# Designing a nanobody against an HNH domain-containing protein

The target was an HNH domain-containing protein from unclassified Chloroflexota, possibly a single domain of it: MLQWRVLEYLDAHPCVDCGMDDSVVLDFDHRGEKTAAVSTLVRQARTWSEVTAEIKKCEVRCANCHARRTAKEIRAYRVRLATMCA

The starting nanobody: QVQLQESGGGLVQAGGSLRLSCAASGRSLSDYVMGWFRQAPGKEREFVAAILRSGRYSYDADSVKGRFAISRDNAKNTVYLQMNSLKPEDTAVYYCAAREERYSDPKEENFDYWGQGTQVTVSS

This is the structural model for those sequences.
């Protein structure tokens, strides 16, 4: 029942940026050293302890907020690169 | 502290339908994972269905999959069990149950609060 427990976690932890609470669009966004995707650990039928250890490395973000954060990182890189070439 | 009261049980012919309700008082159900269990005479209480706090995710026992549907209306502080295509083997006392967030499987031992039960009898 790992999937059920992960859904319970997502149901209780909306997107940290916007509060989106529909688990279908929520992702585990790694903010620490990634061992594996949480979905991979669930498919491999790992223990709940192993799954929660990986979850602790993450913030929950909806797909939109995750994409916006990635775009800001890309834009910041592009600005730094353009400045160096000036 | 949450108090649960089932209703909607009764006698029904095989192939028929019933809708059970579980009204809560004392606390808002929005903080609880909710479940339905049943106990036939001489058998252990068994899991029927569970639903997460938001109502977006549910899980059904294989024996009732496709025939029963759990739902919740947090604004009305109520949980439902829609039972369709009823069979004589569905005859049992049906219990509403609740637990707080615990990231646990939907097993009897993981639910803390229980209603008194409502009898469902399916005749052939």
């Amino acid at each position: 029942m790992l999937q059920w427990r992960v859904l319970e976690y997502l149901d209780a932890h909306p997107c940290v940026d916007c509060g989106m609470d529909d688990s279908v669009v929520l992702d585990f966004d790694h903010r620490g050293e990634k061992t594996a995707a949480v979905s991979t650990l669930v498919r491999q039928a790992r223990t709940w302890s192993e799954v929660t250890a990986e979850i602790k490395k993450c913030e929950v973000r909806c797909a939109n907020c995750h994409a916006r954060r990635t775009a800001k990182e890309i834009r910041a890189y592009r600005v730094r690169l353009a400045t160096m070439c000036a | 502290q949450v108090q649960l009261q089932e209703s909607g049980g009764g006698l029904v012919q095989a192939g028929g339908s019933l809708r059970l309700s579980c009204a809560a008082s004392g606390r808002s159900l929005s903080d609880y994972v909710m479940g339905w269990f049943r106990q036939a005479p001489g058998k252990e209480r068994e899991f029927v269905a569970a639903i997460l706090r938001s109502g977006r995710y549910s899980y059904d026992a294989d024996s009732v999959k496709g025939r029963f549907a759990i739902s919740r209306d947090n604004a009305k502080n109520t949980v439902y069990l829609q039972m369709n295509s009823l069979k004589p083997e569905d005859t049992a006392v049906y219990y509403c149950a609740a637990r707080e967030e615990r990231y646990s499987d939907p097993k009897e031992e993981n639910f803390d609060y229980w209603g008194q039960g409502t009898q469902v009898t399916v005749s052939s």

The site comprised the target's helical residues Trp4, Arg5, Leu7, Glu8, Tyr9, Asp11 and Trp48, with Met1, Asp21 and Ser23 in loops. The nanobody met it through CDR2 and CDR3. Numbering is sequential along each chain, not by an antibody scheme, and all swaps were in the nanobody. Nothing here was made or assayed; every structure and outcome was computed.

## Design 1: L52Y

Leu52 in CDR2 nestled among the target's Trp4, Leu7, Glu8 and Asp11. With tyrosine there, predicted affinity fell sharply from the start, and no reliable complex emerged. The ring was probably too large for so enclosed a position.

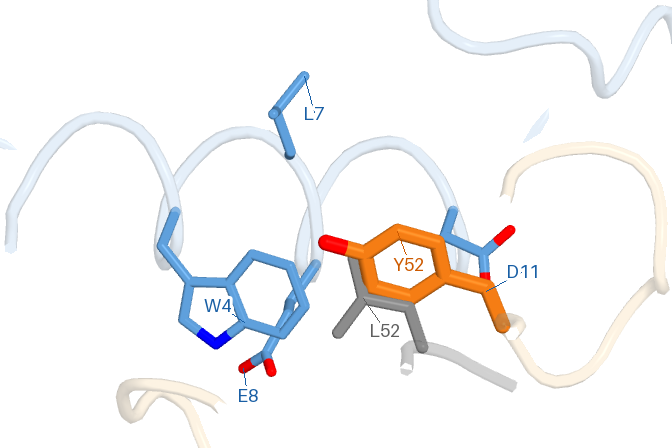
L52Y beside target Trp4, Leu7, Glu8 and Asp11, with old side chains gray, new ones orange and target residues blue. Dashes in these pictures mark polar contacts in a single prediction; the text counts only contacts that most of the models share.

## Design 2: Y103L, D105F, P106V

In CDR3, Tyr103 lay against the target's Glu8, Tyr9 and Trp48, its backbone hydrogen-bonding to Glu8. Asp105 formed a salt bridge with target Arg5 and, like Pro106, touched Met1. The three swaps were predicted to weaken binding, and the pose became uncertain. Losing the ring, the charge or proline's rigidity could each have contributed.

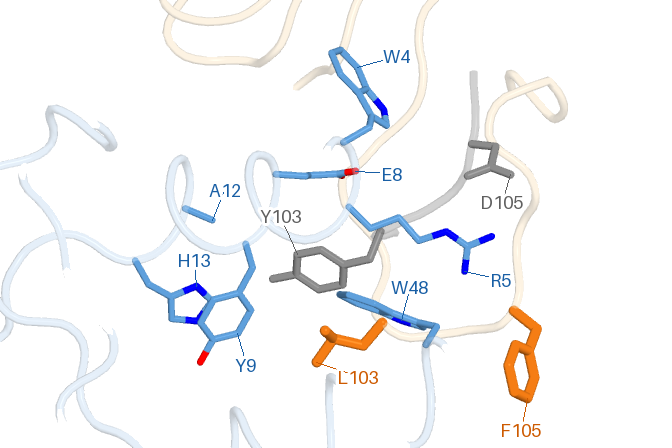
Y103L and D105F, overlaid on the earlier pose, near target Arg5, Glu8, Tyr9 and Trp48.

## Design 3: R99Q

Arg99 in CDR3 formed a salt bridge with the target's Glu8. Glutamine was computed to be favorable, and this design became the running best. Gln99 held no lasting contact; the binder's Pro106 gained one with target Trp4, while Arg53 lost its backbone hydrogen bond to target Asp11. These changes do not clearly explain the gain, but the salt bridge was evidently dispensable.

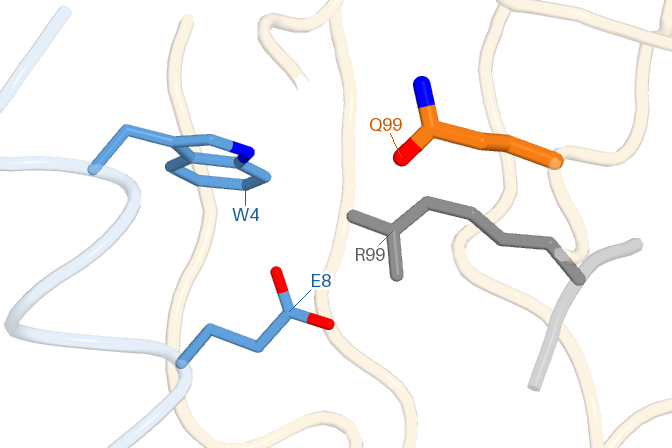
R99Q with target Trp4 and Glu8.

## Design 4: S58T

Ser58 in CDR2 only grazed the target's Trp4. Threonine left predicted affinity about level and was not kept. It grazed Trp4 too, and the binder's Arg53 regained its bond to Asp11. This peripheral position apparently had room for a methyl group.

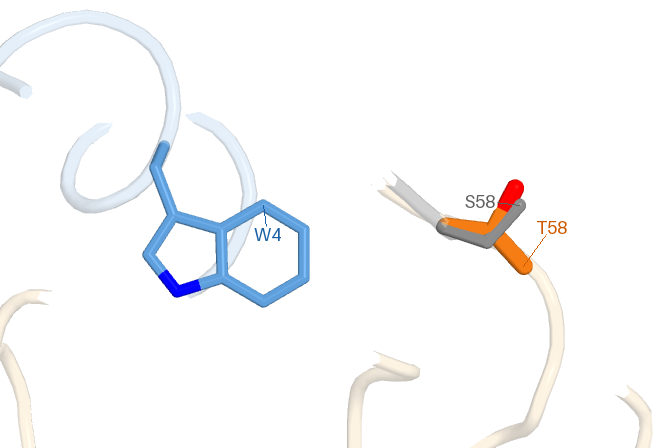
S58T with target Trp4.

## Design 5: Y57F, S104N, P106T

Tyr57 in CDR2 rested on the target's Asp11 and Ser23, hydrogen-bonding to Ser23's side chain and backbone. Ser104 brushed Trp4, Arg5 and Glu8, and Pro106 covered Met1 and Trp4. Together the swaps were predicted to impair binding severely, leaving no dependable pose. The missing hydroxyl and proline were both plausible causes.

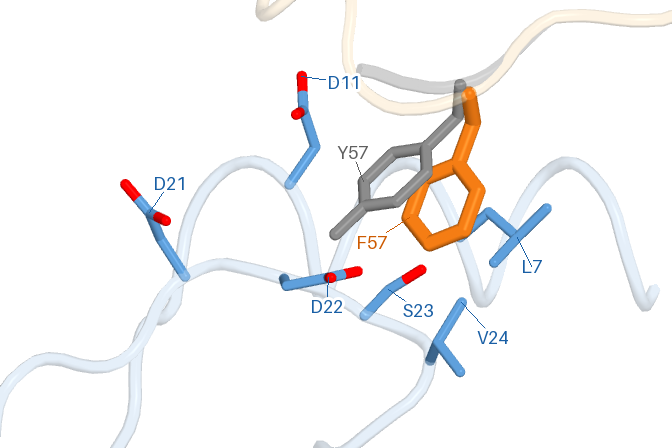
Y57F, overlaid on the earlier pose, near target Leu7, Asp11, Asp21 and Ser23.

## Design 6: A50N

Ala50 in CDR2 sat against the target's Trp4. Predicted affinity dropped steeply with asparagine, and the nanobody could not be placed reliably. A larger, polar group likely fitted poorly where a methyl had met the indole ring.

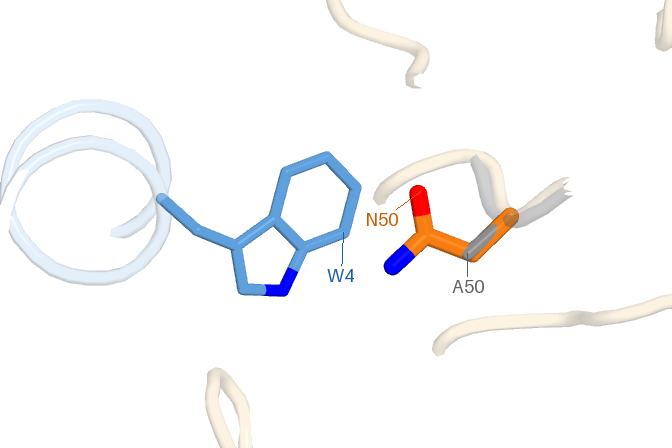
A50N, overlaid on the earlier pose, beside target Trp4.

## Design 7: Y57V

Tyr57, the binder's link to target Asp11 and Ser23, became valine. This was computed to be highly unfavorable and gave no credible complex. Valine's short, branched side chain cannot hydrogen-bond, which probably left that polar patch unserved.

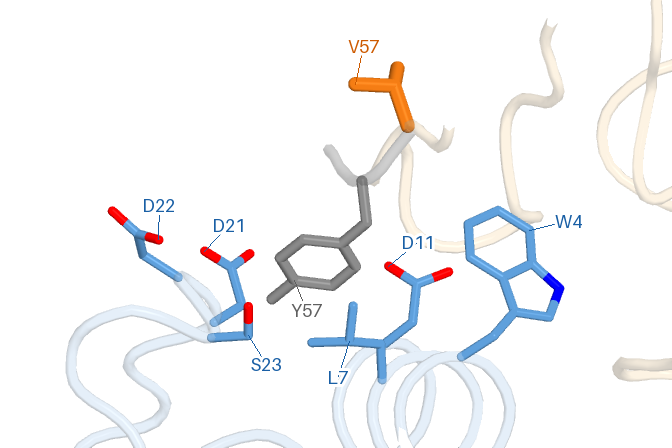
Y57V, overlaid on the earlier pose, near target Leu7, Asp11 and Ser23.

## Design 8: Y32A, R102P, K107R

Tyr32 in CDR1 and Lys107 in CDR3 had no persistent target contacts, and Arg102 only skimmed Glu8. Predicted affinity fell with these swaps. The new residues were equally detached, but the binder's Tyr57 lost its contact with Asp11 and one hydrogen bond to Ser23. An indirect change in loop shape may have been responsible.

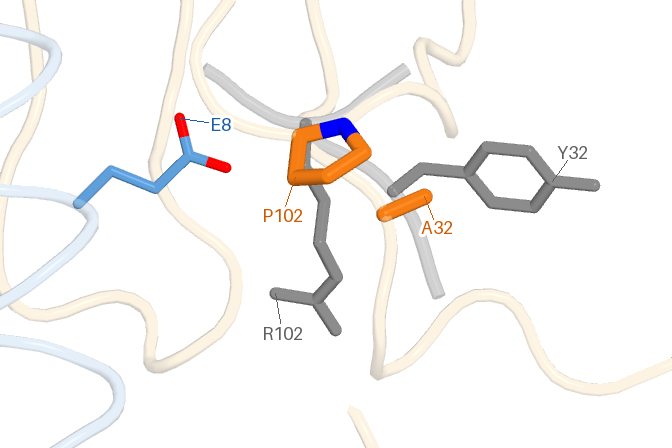
R102P and Y32A with target Glu8.

## Design 9: S54G, Y57H, P106F

Ser54 in CDR2 hydrogen-bonded to the target's Asp11 through both backbone and side chain. Tyr57 held Ser23, and Pro106 lay on Met1 and Trp4. The combination was predicted to weaken binding greatly, and no clear pose was found. Glycine removed a hydroxyl and both other swaps altered contacting residues, so no single cause stood out.

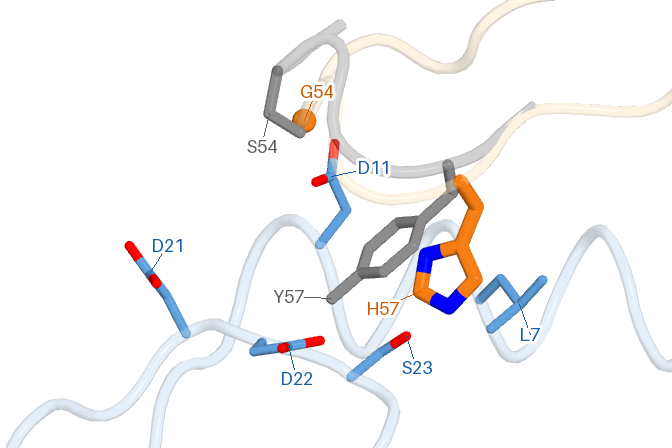
Y57H and S54G, overlaid on the earlier pose, near target Asp11, Asp21 and Ser23.

## Design 10: Y57N, S58T, E101K

Tyr57 met the target's Asp11 and Ser23, Ser58 grazed Trp4, and Glu101 in CDR3 had no stable partner. Predicted affinity rose markedly, and all three swaps joined R99Q in the running best.

Asn57 touched target Leu7 and hydrogen-bonded to both Asp11 and Ser23, while the binder's Arg56 lost its salt bridge with Asp11. Thr58 still grazed Trp4, and Lys101 stayed unengaged. A compact amide plausibly suited the two polar partners, though this design alone could not apportion credit.

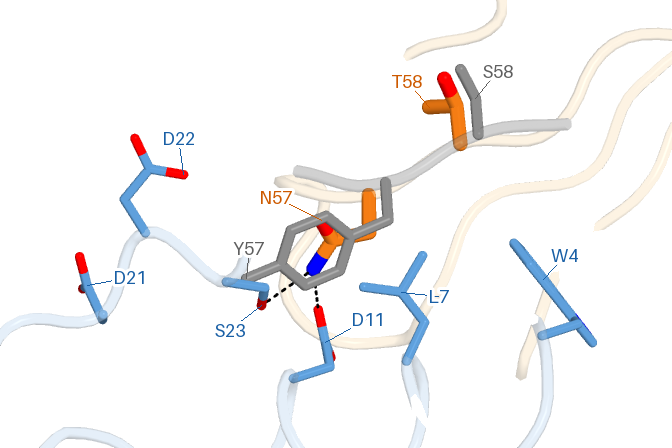
Y57N and S58T with target Trp4, Leu7, Asp11 and Ser23.

## Design 11: Y103Q

Tyr103 now lay against the target's Arg5, Glu8, Tyr9 and Trp48, with backbone hydrogen bonds to the first two. Glutamine was predicted to impair binding heavily, and the pose was no longer trustworthy. A flexible amide probably could not replace the ring's broad surface.

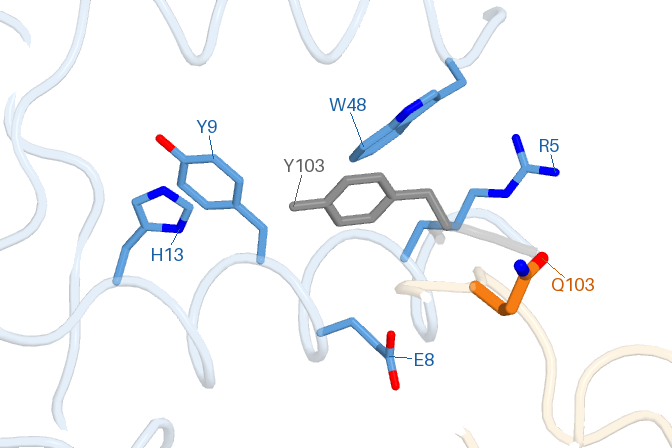
Y103Q with target Arg5, Glu8, Tyr9 and Trp48.

## Design 12: Y103F

The same tyrosine, set among those four target residues, became phenylalanine. Predicted binding was essentially unchanged, and the running best retained tyrosine. Phe103 preserved every contact, including the backbone hydrogen bonds, suggesting that the ring mattered and the hydroxyl did not.

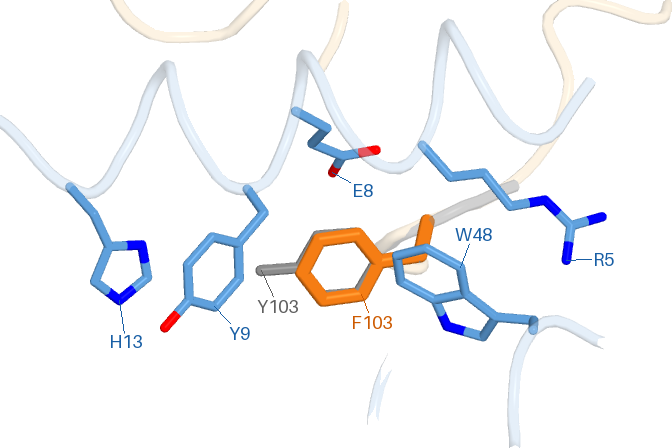
Y103F with target Arg5, Glu8, Tyr9 and Trp48.

## Design 13: P106L

Pro106 rested on the target's Met1 and Trp4. Leucine brought a large fall in predicted affinity and no well-defined complex. Since both residues are nonpolar, proline's compact shape or its restraint of CDR3 was likely important.

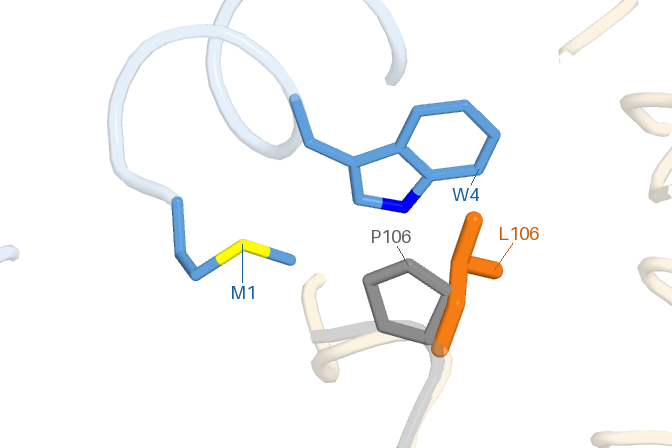
P106L with target Met1 and Trp4.

## Design 14: N57Y

Asn57, which touched target Leu7 and bonded to Asp11 and Ser23, reverted to tyrosine. The swap was computed to be unfavorable. Tyr57 touched all three and hydrogen-bonded to Ser23 and the backbone of Asp21, but not to Asp11. The binder's Arg53 and Arg56 regained links to Asp11, so a richer set of contacts was not enough. This reversal isolated a benefit from Asn57, perhaps its own bond to Asp11.

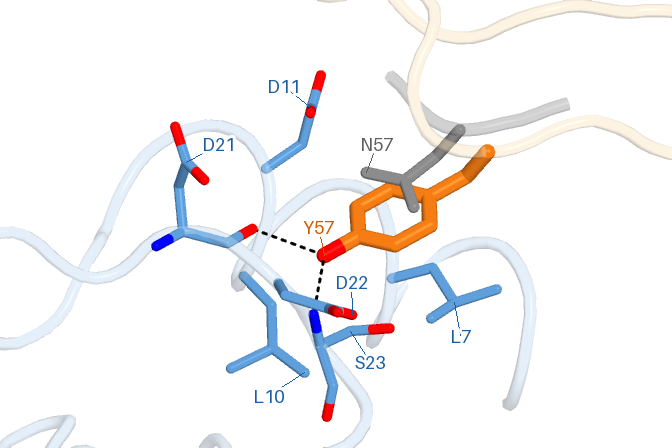
N57Y with target Leu7, Asp11, Asp21 and Ser23.

## Design 15: S54L, R56H, S104Y

Ser54 bonded to the target's Asp11, and Ser104 brushed Trp4, Arg5 and Glu8. Arg56 in CDR2 formed a salt bridge with Asp21 and hydrogen-bonded to the backbones of Asp11 and Asp21. These swaps were predicted to weaken binding drastically, with no convincing pose. Lost bonds to the aspartates or crowding at 104 could have been responsible.

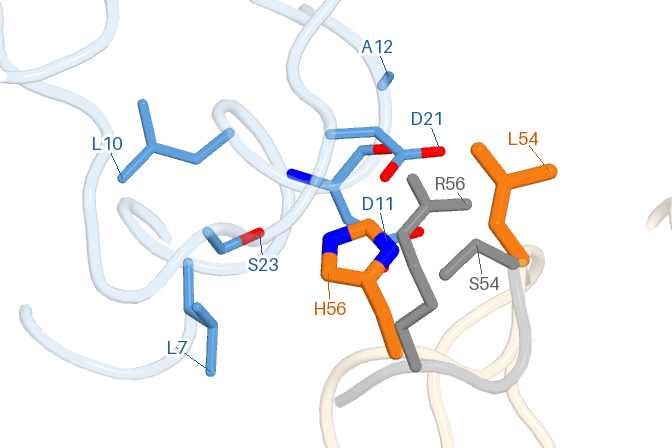
R56H and S54L, overlaid on the earlier pose, near target Asp11 and Asp21.

## Design 16: R56H, N57F, Y103D

Arg56 engaged the target's Asp21, Asn57 linked Asp11 and Ser23, and Tyr103 lay against Tyr9 and Trp48. Predicted affinity plunged when all three changed, and the placement became unreliable. Two polar anchors and a ring were lost at once, and Asp103 may also have repelled target Glu8.

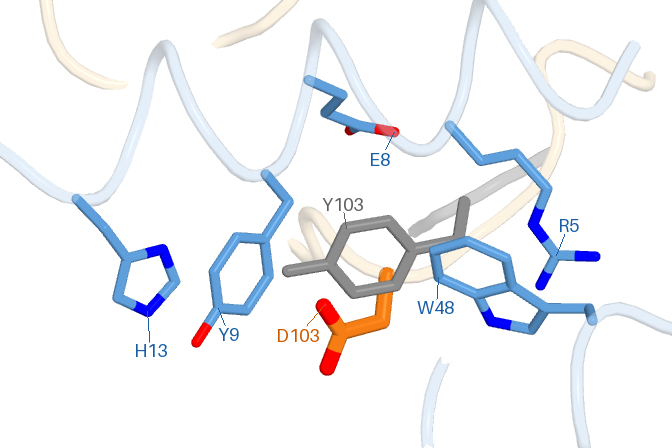
Y103D with target Arg5, Glu8, Tyr9 and Trp48.

## Design 17: L52P

Leu52, still surrounded by the target's Trp4, Leu7, Glu8 and Asp11, became proline. This was computed to be strongly unfavorable, and no reliable complex resulted. Proline probably underfilled the space or distorted CDR2; like tyrosine, it lacked leucine's shape.

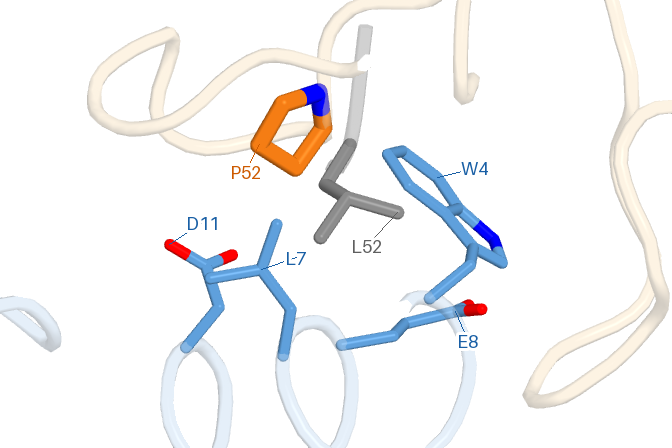
L52P with target Trp4, Leu7, Glu8 and Asp11.

## What the target wants from a binder

Design 10, carrying Y57N, S58T, R99Q and E101K, was the best overall. It was predicted to bind far better than the start, with moderate confidence in the modelled interface.

Its sequence: QVQLQESGGGLVQAGGSLRLSCAASGRSLSDYVMGWFRQAPGKEREFVAAILRSGRNTYDADSVKGRFAISRDNAKNTVYLQMNSLKPEDTAVYYCAAQEKRYSDPKEENFDYWGQGTQVTVSS

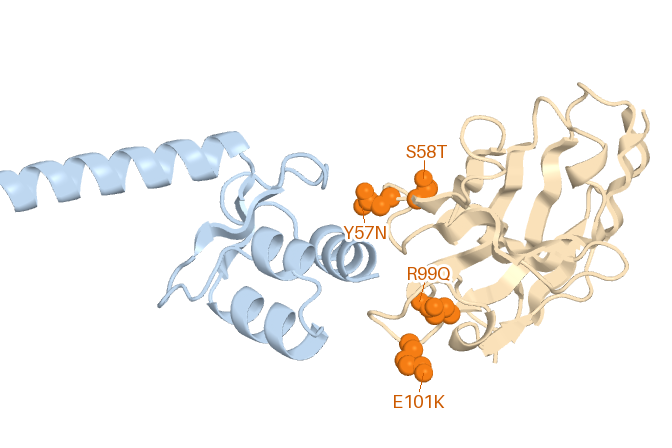
The final complex, target pale blue and binder pale orange, with side chains that differ from the start as orange spheres.

The predictions favored closely fitting nonpolar residues around the target's Trp4: alanine at binder position 50, leucine at 52 and proline at 106, with Tyr59 alongside. At 103 they favored an aromatic ring, tyrosine or phenylalanine, against target Tyr9 and Trp48.

For the target's Asp11, Asp21 and Ser23, they favored hydrogen-bonding side chains, with asparagine ahead of tyrosine at binder position 57. The best design also kept Ser54 and Arg56 there, and Asp105 against target Arg5, though these three were never changed alone. Its Arg53 paired with target Glu8, while at 99 glutamine was preferred to a salt-bridging arginine.

The predictions argued against polar bulk at 50, tyrosine or proline at 52, valine at 57, leucine at 106 and losing the ring at 103.